# Stepwise substitutions in an antibody against a complex I subunit

The target is NADH dehydrogenase [ubiquinone] 1 alpha subcomplex subunit 2.

Target sequence: MAARALKFPSHLKELRIHLCQKSPASQGVRDFIEKSYVDLKKTNPSTPILIRECSGVNPKVWARFEMGRESSVSLDGLKMDQVSSSINTLVQQR

Starting antibody Fv, numbered sequentially along each chain: VH: EVQLVQSGAEVKKPGSSVKVSCKASGGRFGFSYISWVRQAPGQGLEWMGVILAIGGDKDYAQKFQGRVTITADESTSTAYMELSSLRSEDTAVYYCARRALFSEKDGVPYWGQGTLVTVSS VL: NFMLTQPHSVSESPGKTVTISCTRSSGDIEGGYVQWYQQRPGSAPTTVIYRNDERPSGVPDRFSGSIDSSSNSASLTISGLKTEDEADYYCQSQDIDTNVRVFGGGTKLTVL

All structures and binding effects here are computer predictions, not measurements.

## 1. Heavy L52I/F102K

If heavy L52I/F102K goes into the binder, is the complex more or less stable? Far less stable, the prediction says, so the start remains the working design.

Heavy F102, in CDR-H3, normally rests against target L19, R30, I33, E34 and E53, while heavy L52 grazes target Y37 and I51. The variant cannot be placed reliably. Lysine may be a poor substitute for a broad nonpolar ring, though either substitution could contribute.

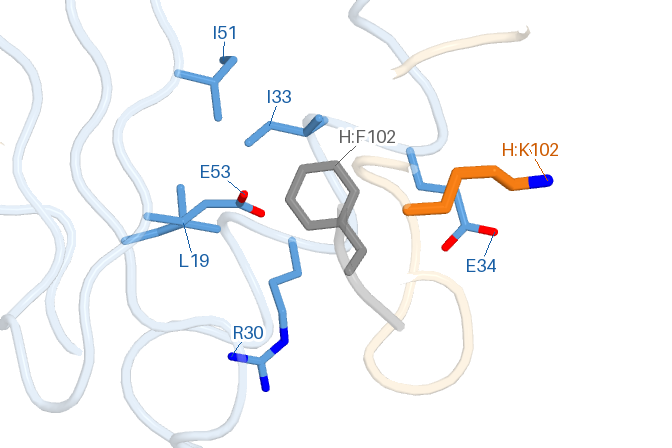
Heavy F102K (old side chain gray, new orange) with target L19, R30, I33, E34, I51 and E53 (blue). Throughout, dashed lines are the polar contacts of just the one model drawn; the text counts only contacts that most of the models share.

## 2. Light R51H/T98W

Is it true that light R51H/T98W leaves binding unaffected? Yes, predicted binding is essentially unchanged, and the pair is not kept.

Light R51 skims target Q21, and histidine skims both Q21 and K22. Light T98 just reaches target R52, while tryptophan finds no lasting partner. Both positions seem peripheral here.

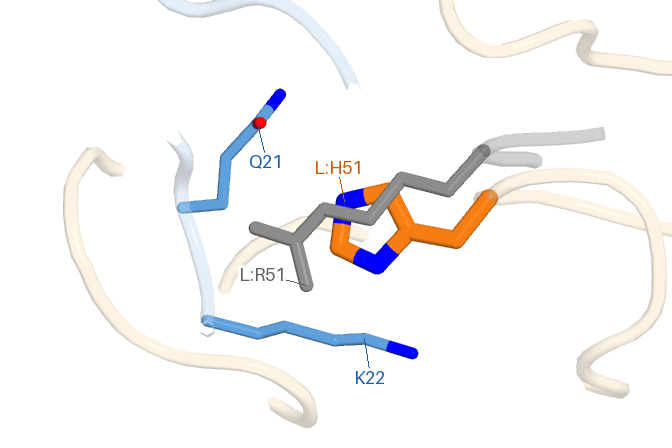
Light R51H beside target Q21 and K22.

## 3. Heavy D57L/F102M

Were the binder to carry heavy D57L/F102M, how would it fare? Likely far worse than the working design, which stays.

Heavy D57, in CDR-H2, forms a salt bridge with target K41 and a hydrogen bond to the target I49 backbone. Leucine can make neither, and methionine removes the ring at heavy 102. With no trustworthy bound structure, their shares of the loss are unclear.

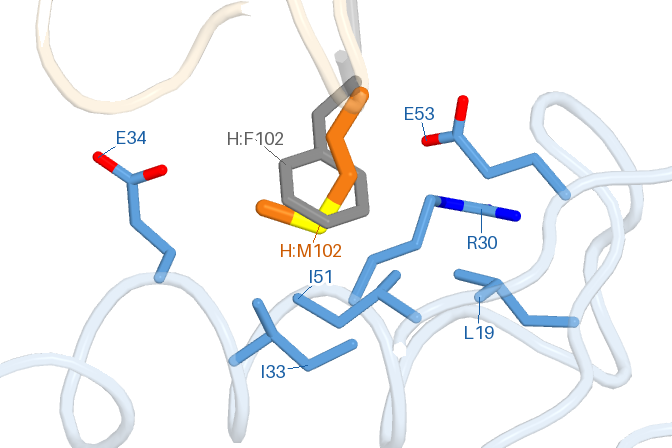
Heavy F102M among target L19, R30, I33, E34, I51 and E53.

## 4. Heavy F31H and light N99E

Does heavy F31H with light N99E compromise binding? Yes, predicted binding suffers badly, and both are dropped.

Heavy F31 lies against target I33, E34 and Y37, and light N99 against target R52. The more polar histidine may suit that helical surface poorly, but the variant's placement is too uncertain to tell.

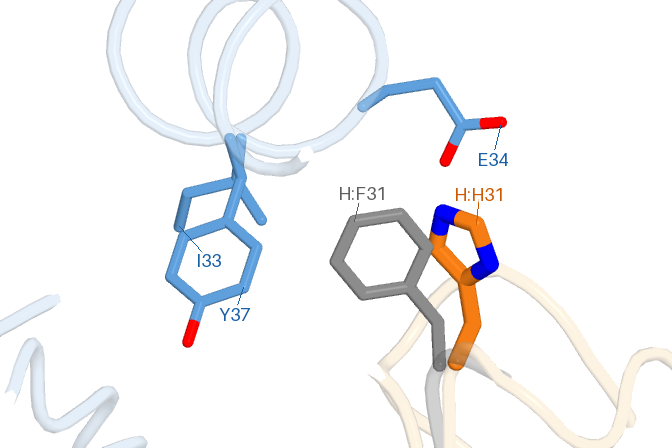
Heavy F31H near target I33, E34 and Y37.

## 5. Heavy I54V and light G32A

Does heavy I54V with light G32A enhance affinity over the working design? Yes, computed affinity rises, and both are carried forward.

Heavy I54 contacts target Y37 and V38, with a backbone hydrogen bond to Y37. The shorter valine keeps only the Y37 packing. Light 32 shifts its glancing contact from target C54 to S55, and neighbouring light G31 gains a backbone-to-backbone hydrogen bond with S55. That may help offset losses elsewhere, including heavy F102's backbone bond to target E53, though neither substitution can claim the credit alone.

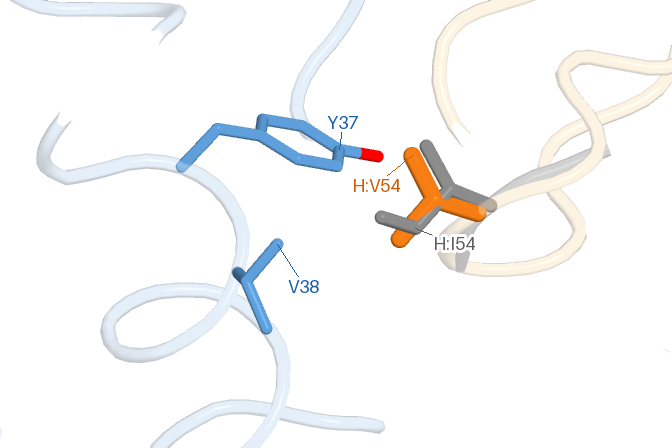
Heavy I54V beside target Y37 and V38.

## 6. Heavy D59E/R99H

What is the binding outcome of heavy D59E/R99H? No meaningful shift is predicted, so the working design stands.

Two salt bridges disappear: heavy E59 only brushes target R52, and heavy H99 instead packs and hydrogen-bonds with target E53. New contacts, including a hydrogen bond from light R51 to target Q21, may compensate.

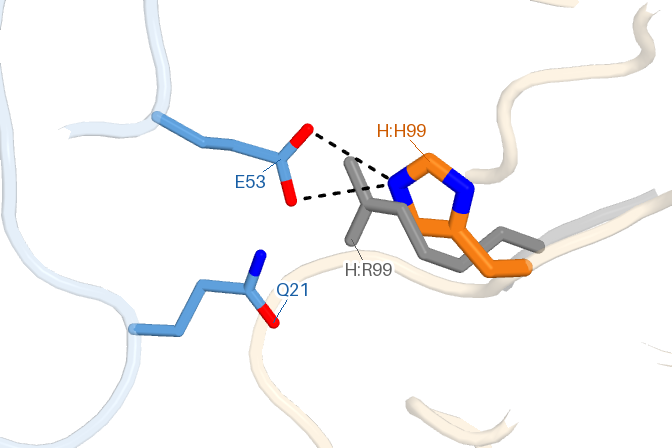
Heavy R99H with target Q21 and E53.

## 7. Heavy L52R/L101E

With heavy L52R/L101E, is the complex more or less stable? It is predicted to be much less stable, so both leucines stay.

Heavy L52 leans on target Y37, and heavy L101 on target I51 and E53. No dependable bound arrangement emerges for the variant. Burying new charges is probably costly, and the glutamate could also repel target E53.

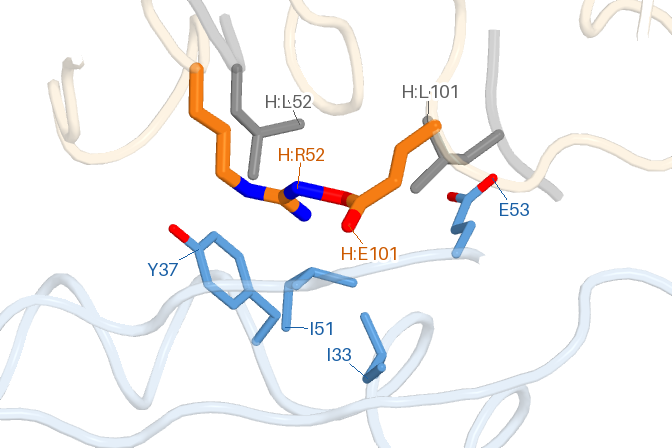
Heavy L52R/L101E with target I33, Y37, I51 and E53.

## 8. Heavy F102V and light E30Q

Is binding unaffected by heavy F102V with light E30Q? No, modelled binding drops sharply, and neither is kept.

Heavy F102 covers target R30, I33 and E34. Valine reaches only I33 of these, although its backbone bonds to target E53. Light 30 and light G31 both lose their backbone hydrogen bonds to target S55. Reduced packing and a loosened CDR-L1 could each matter.

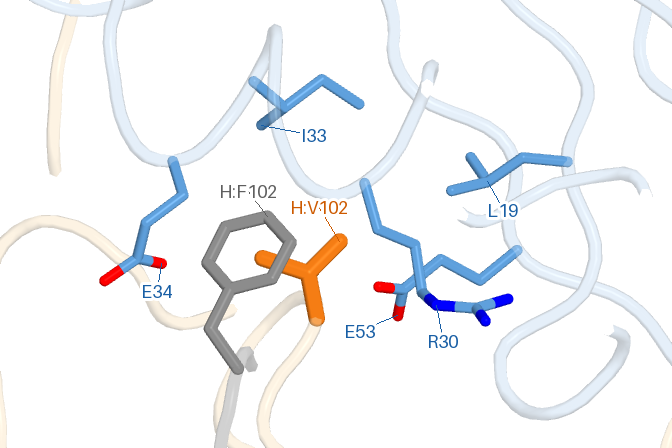
Heavy F102V among target L19, R30, I33, E34 and E53.

## 9. Heavy L52V

How does a binder carrying heavy L52V fare against the target? Likely worse than the working design, which keeps its leucine.

Heavy L52 presses against target Y37, whereas valine holds no consistent contact. Both are nonpolar, but valine is one carbon shorter, so lost reach is the probable cause.

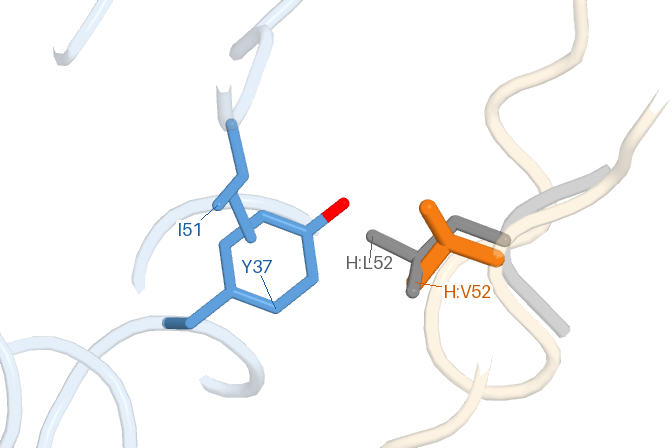
Heavy L52V near target Y37 and I51.

## 10. Heavy F31I and light I96V

Does heavy F31I with light I96V compromise binding? No, it strengthens predicted binding, and both join the working design.

Heavy 31 moves from target I33, E34 and Y37 to Y37 and V38, while light 96 stays against target C54. Heavy L52 gains target I51, and heavy V54 trades target Y37 for V38. This nonpolar repacking may outweigh a lost salt bridge between heavy R28 and target E34, but the two substitutions' effects cannot be separated.

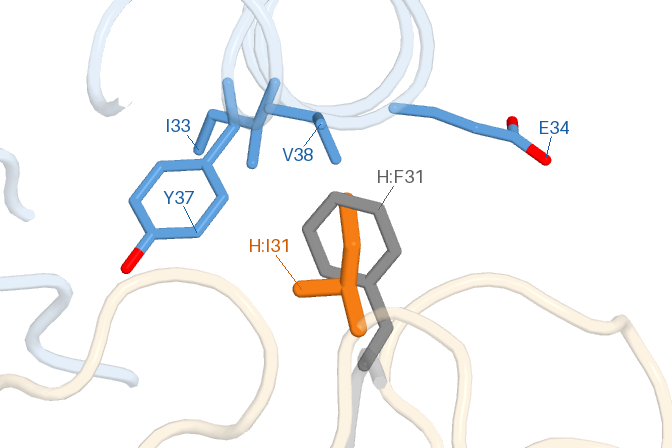
Heavy F31I with target I33, E34, Y37 and V38.

## 11. Heavy A53L/F102P

Does the heavy A53L/F102P variant show enhanced affinity? No, expected affinity is greatly diminished, and it is set aside.

Heavy 53 loses only a faint contact with target Y37, and proline meets target R30, I33 and E34 as phenylalanine does. The contacts do not explain the drop. Proline's rigid backbone or leucine's bulk might strain the loops.

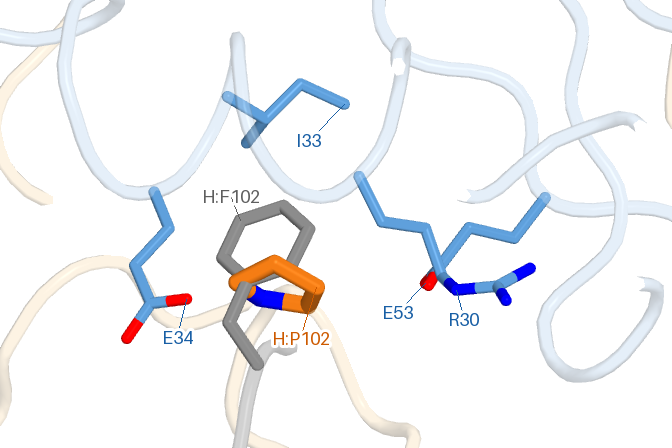
Heavy F102P beside target R30, I33, E34 and E53.

## 12. Heavy G55N and light E30D

What happens to binding with heavy G55N and light E30D? A large reduction is predicted, so neither is adopted.

Heavy G55 hardly meets target Y37 and K41. Asparagine contacts both and hydrogen-bonds to Y37, but heavy D57 loses its salt bridge to K41. Light 30 also gives up its backbone bond to target S55. Either loss might outweigh the gains.

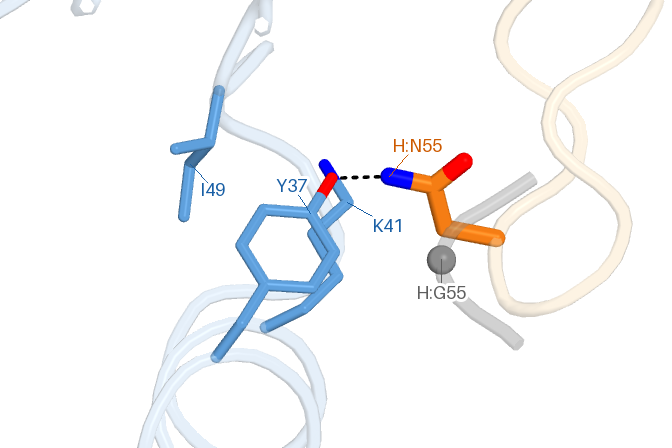
Heavy G55N with target Y37, K41 and I49.

## 13. Light E54Q/T98E

If light E54Q/T98E goes in, is the complex more or less stable? Far less stable in the prediction, so the working design is unchanged.

Light E54 forms a salt bridge with target K22, which neutral glutamine merely grazes. Light 98 loses its slight contact with target R52. The missing charge pair is a plausible cause, although the added glutamate may contribute.

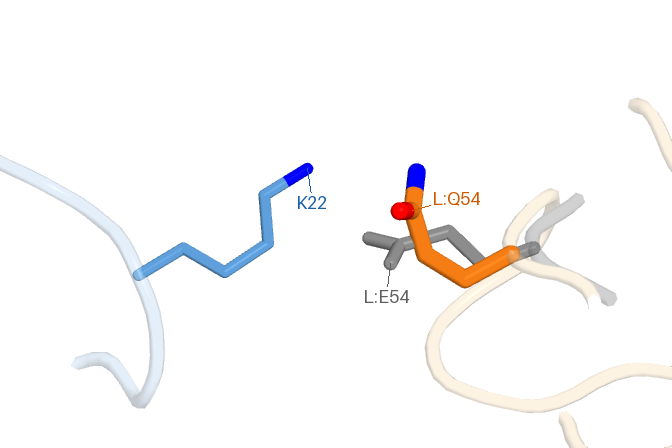
Light E54Q beside target K22.

## 14. Heavy G55N

Is it true that heavy G55N alone leaves binding unaffected? No, computed binding falls steeply, and glycine stays.

Asparagine again hydrogen-bonds to target Y37, while heavy D57 loses both its bridge to target K41 and its bond to the target I49 backbone. This substitution is damaging even without light E30D, probably because glycine gives the loop the room or shape to position heavy D57.

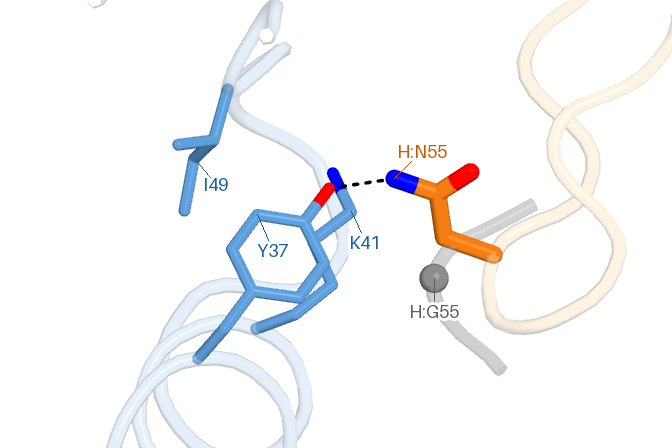
Heavy G55N near target Y37, K41 and I49.

## 15. Heavy Y33F

Were the binder to carry heavy Y33F, how would it fare? Likely better, and this variant becomes the working design.

Heavy Y33 hydrogen-bonds to the target I51 backbone. Without the hydroxyl, the ring packs against target I51 and E53, while heavy L101 lets go of I51. A buried hydroxyl must shed its water, so ring packing may be worth more here than the bond.

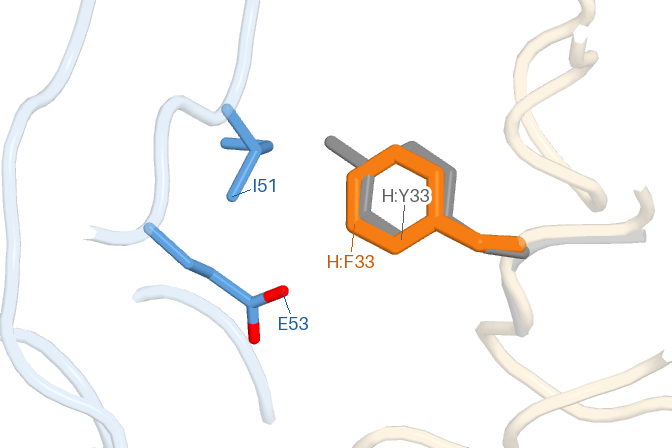
Heavy Y33F against target I51 and E53.

## 16. Heavy D57L/F102Y

Does heavy D57L/F102Y compromise binding? Yes, predicted binding weakens, and the pair is left out.

Leucine at heavy 57 touches target L50 and I51 but forfeits aspartate's bonds to target K41 and I49. Tyrosine at heavy 102 reaches further than phenylalanine, adding target L19, Q21 and a hydrogen bond to E53. Losing the aspartate may outweigh this, although tyrosine's own effect is unknown.

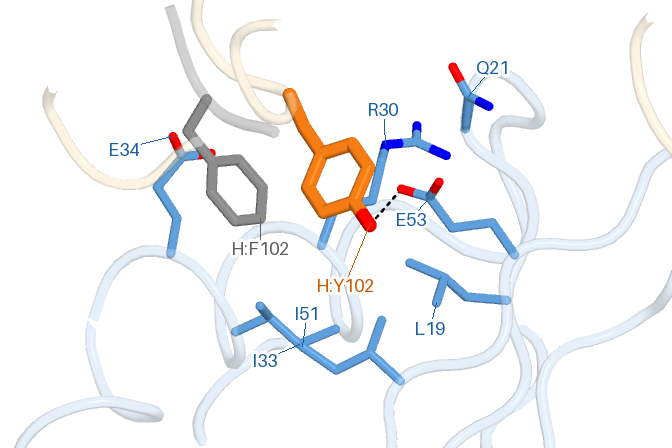
Heavy F102Y among target L19, Q21, R30, I33, E34, I51 and E53.

## What this target wants from a binder

The best design comes from step 15 and carries heavy F31I/Y33F/I54V and light G32A/I96V. It is predicted to bind far better than the start, with a confidently modelled interface.

Final sequence: VH: EVQLVQSGAEVKKPGSSVKVSCKASGGRFGISFISWVRQAPGQGLEWMGVILAVGGDKDYAQKFQGRVTITADESTSTAYMELSSLRSEDTAVYYCARRALFSEKDGVPYWGQGTLVTVSS VL: NFMLTQPHSVSESPGKTVTISCTRSSGDIEGAYVQWYQQRPGSAPTTVIYRNDERPSGVPDRFSGSIDSSSNSASLTISGLKTEDEADYYCQSQDVDTNVRVFGGGTKLTVL

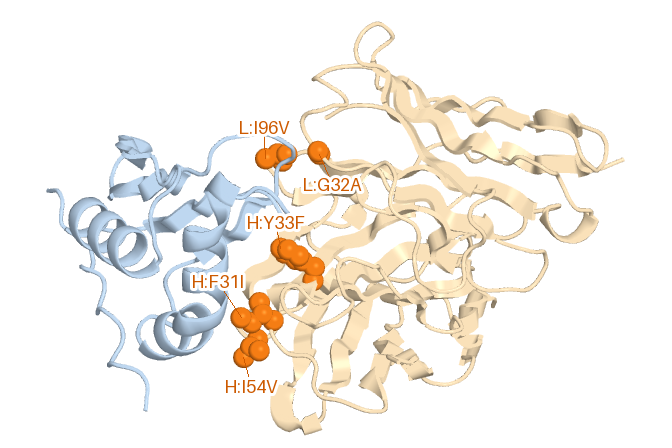
The final complex, with the target pale blue, the binder pale orange and side chains that differ from the start as orange spheres.

The predictions favor well-fitted nonpolar side chains on the heavy chain. Heavy I31, L52 and V54 cover target Y37 and V38, with leucine's reach preferred at 52. Heavy F33 suits target I51 better than tyrosine does. Heavy F102 lies on target R30, I33 and E34, and every variant replacing it fares worse, though always alongside another substitution.

Around this core, they favor acidic residues facing the target's lysines: heavy D57 at K41 and light E54 at K22. The backbones of light E30 and G31 hold target S55, and light V96 packs against target C54. The salt bridges from heavy D59 and R99 to target R52 and E53 appear more replaceable.

The predictions argue against putting charges into the nonpolar core, shortening heavy L52 or replacing heavy G55 with asparagine, whose new contacts come at the expense of a neighbour's salt bridge.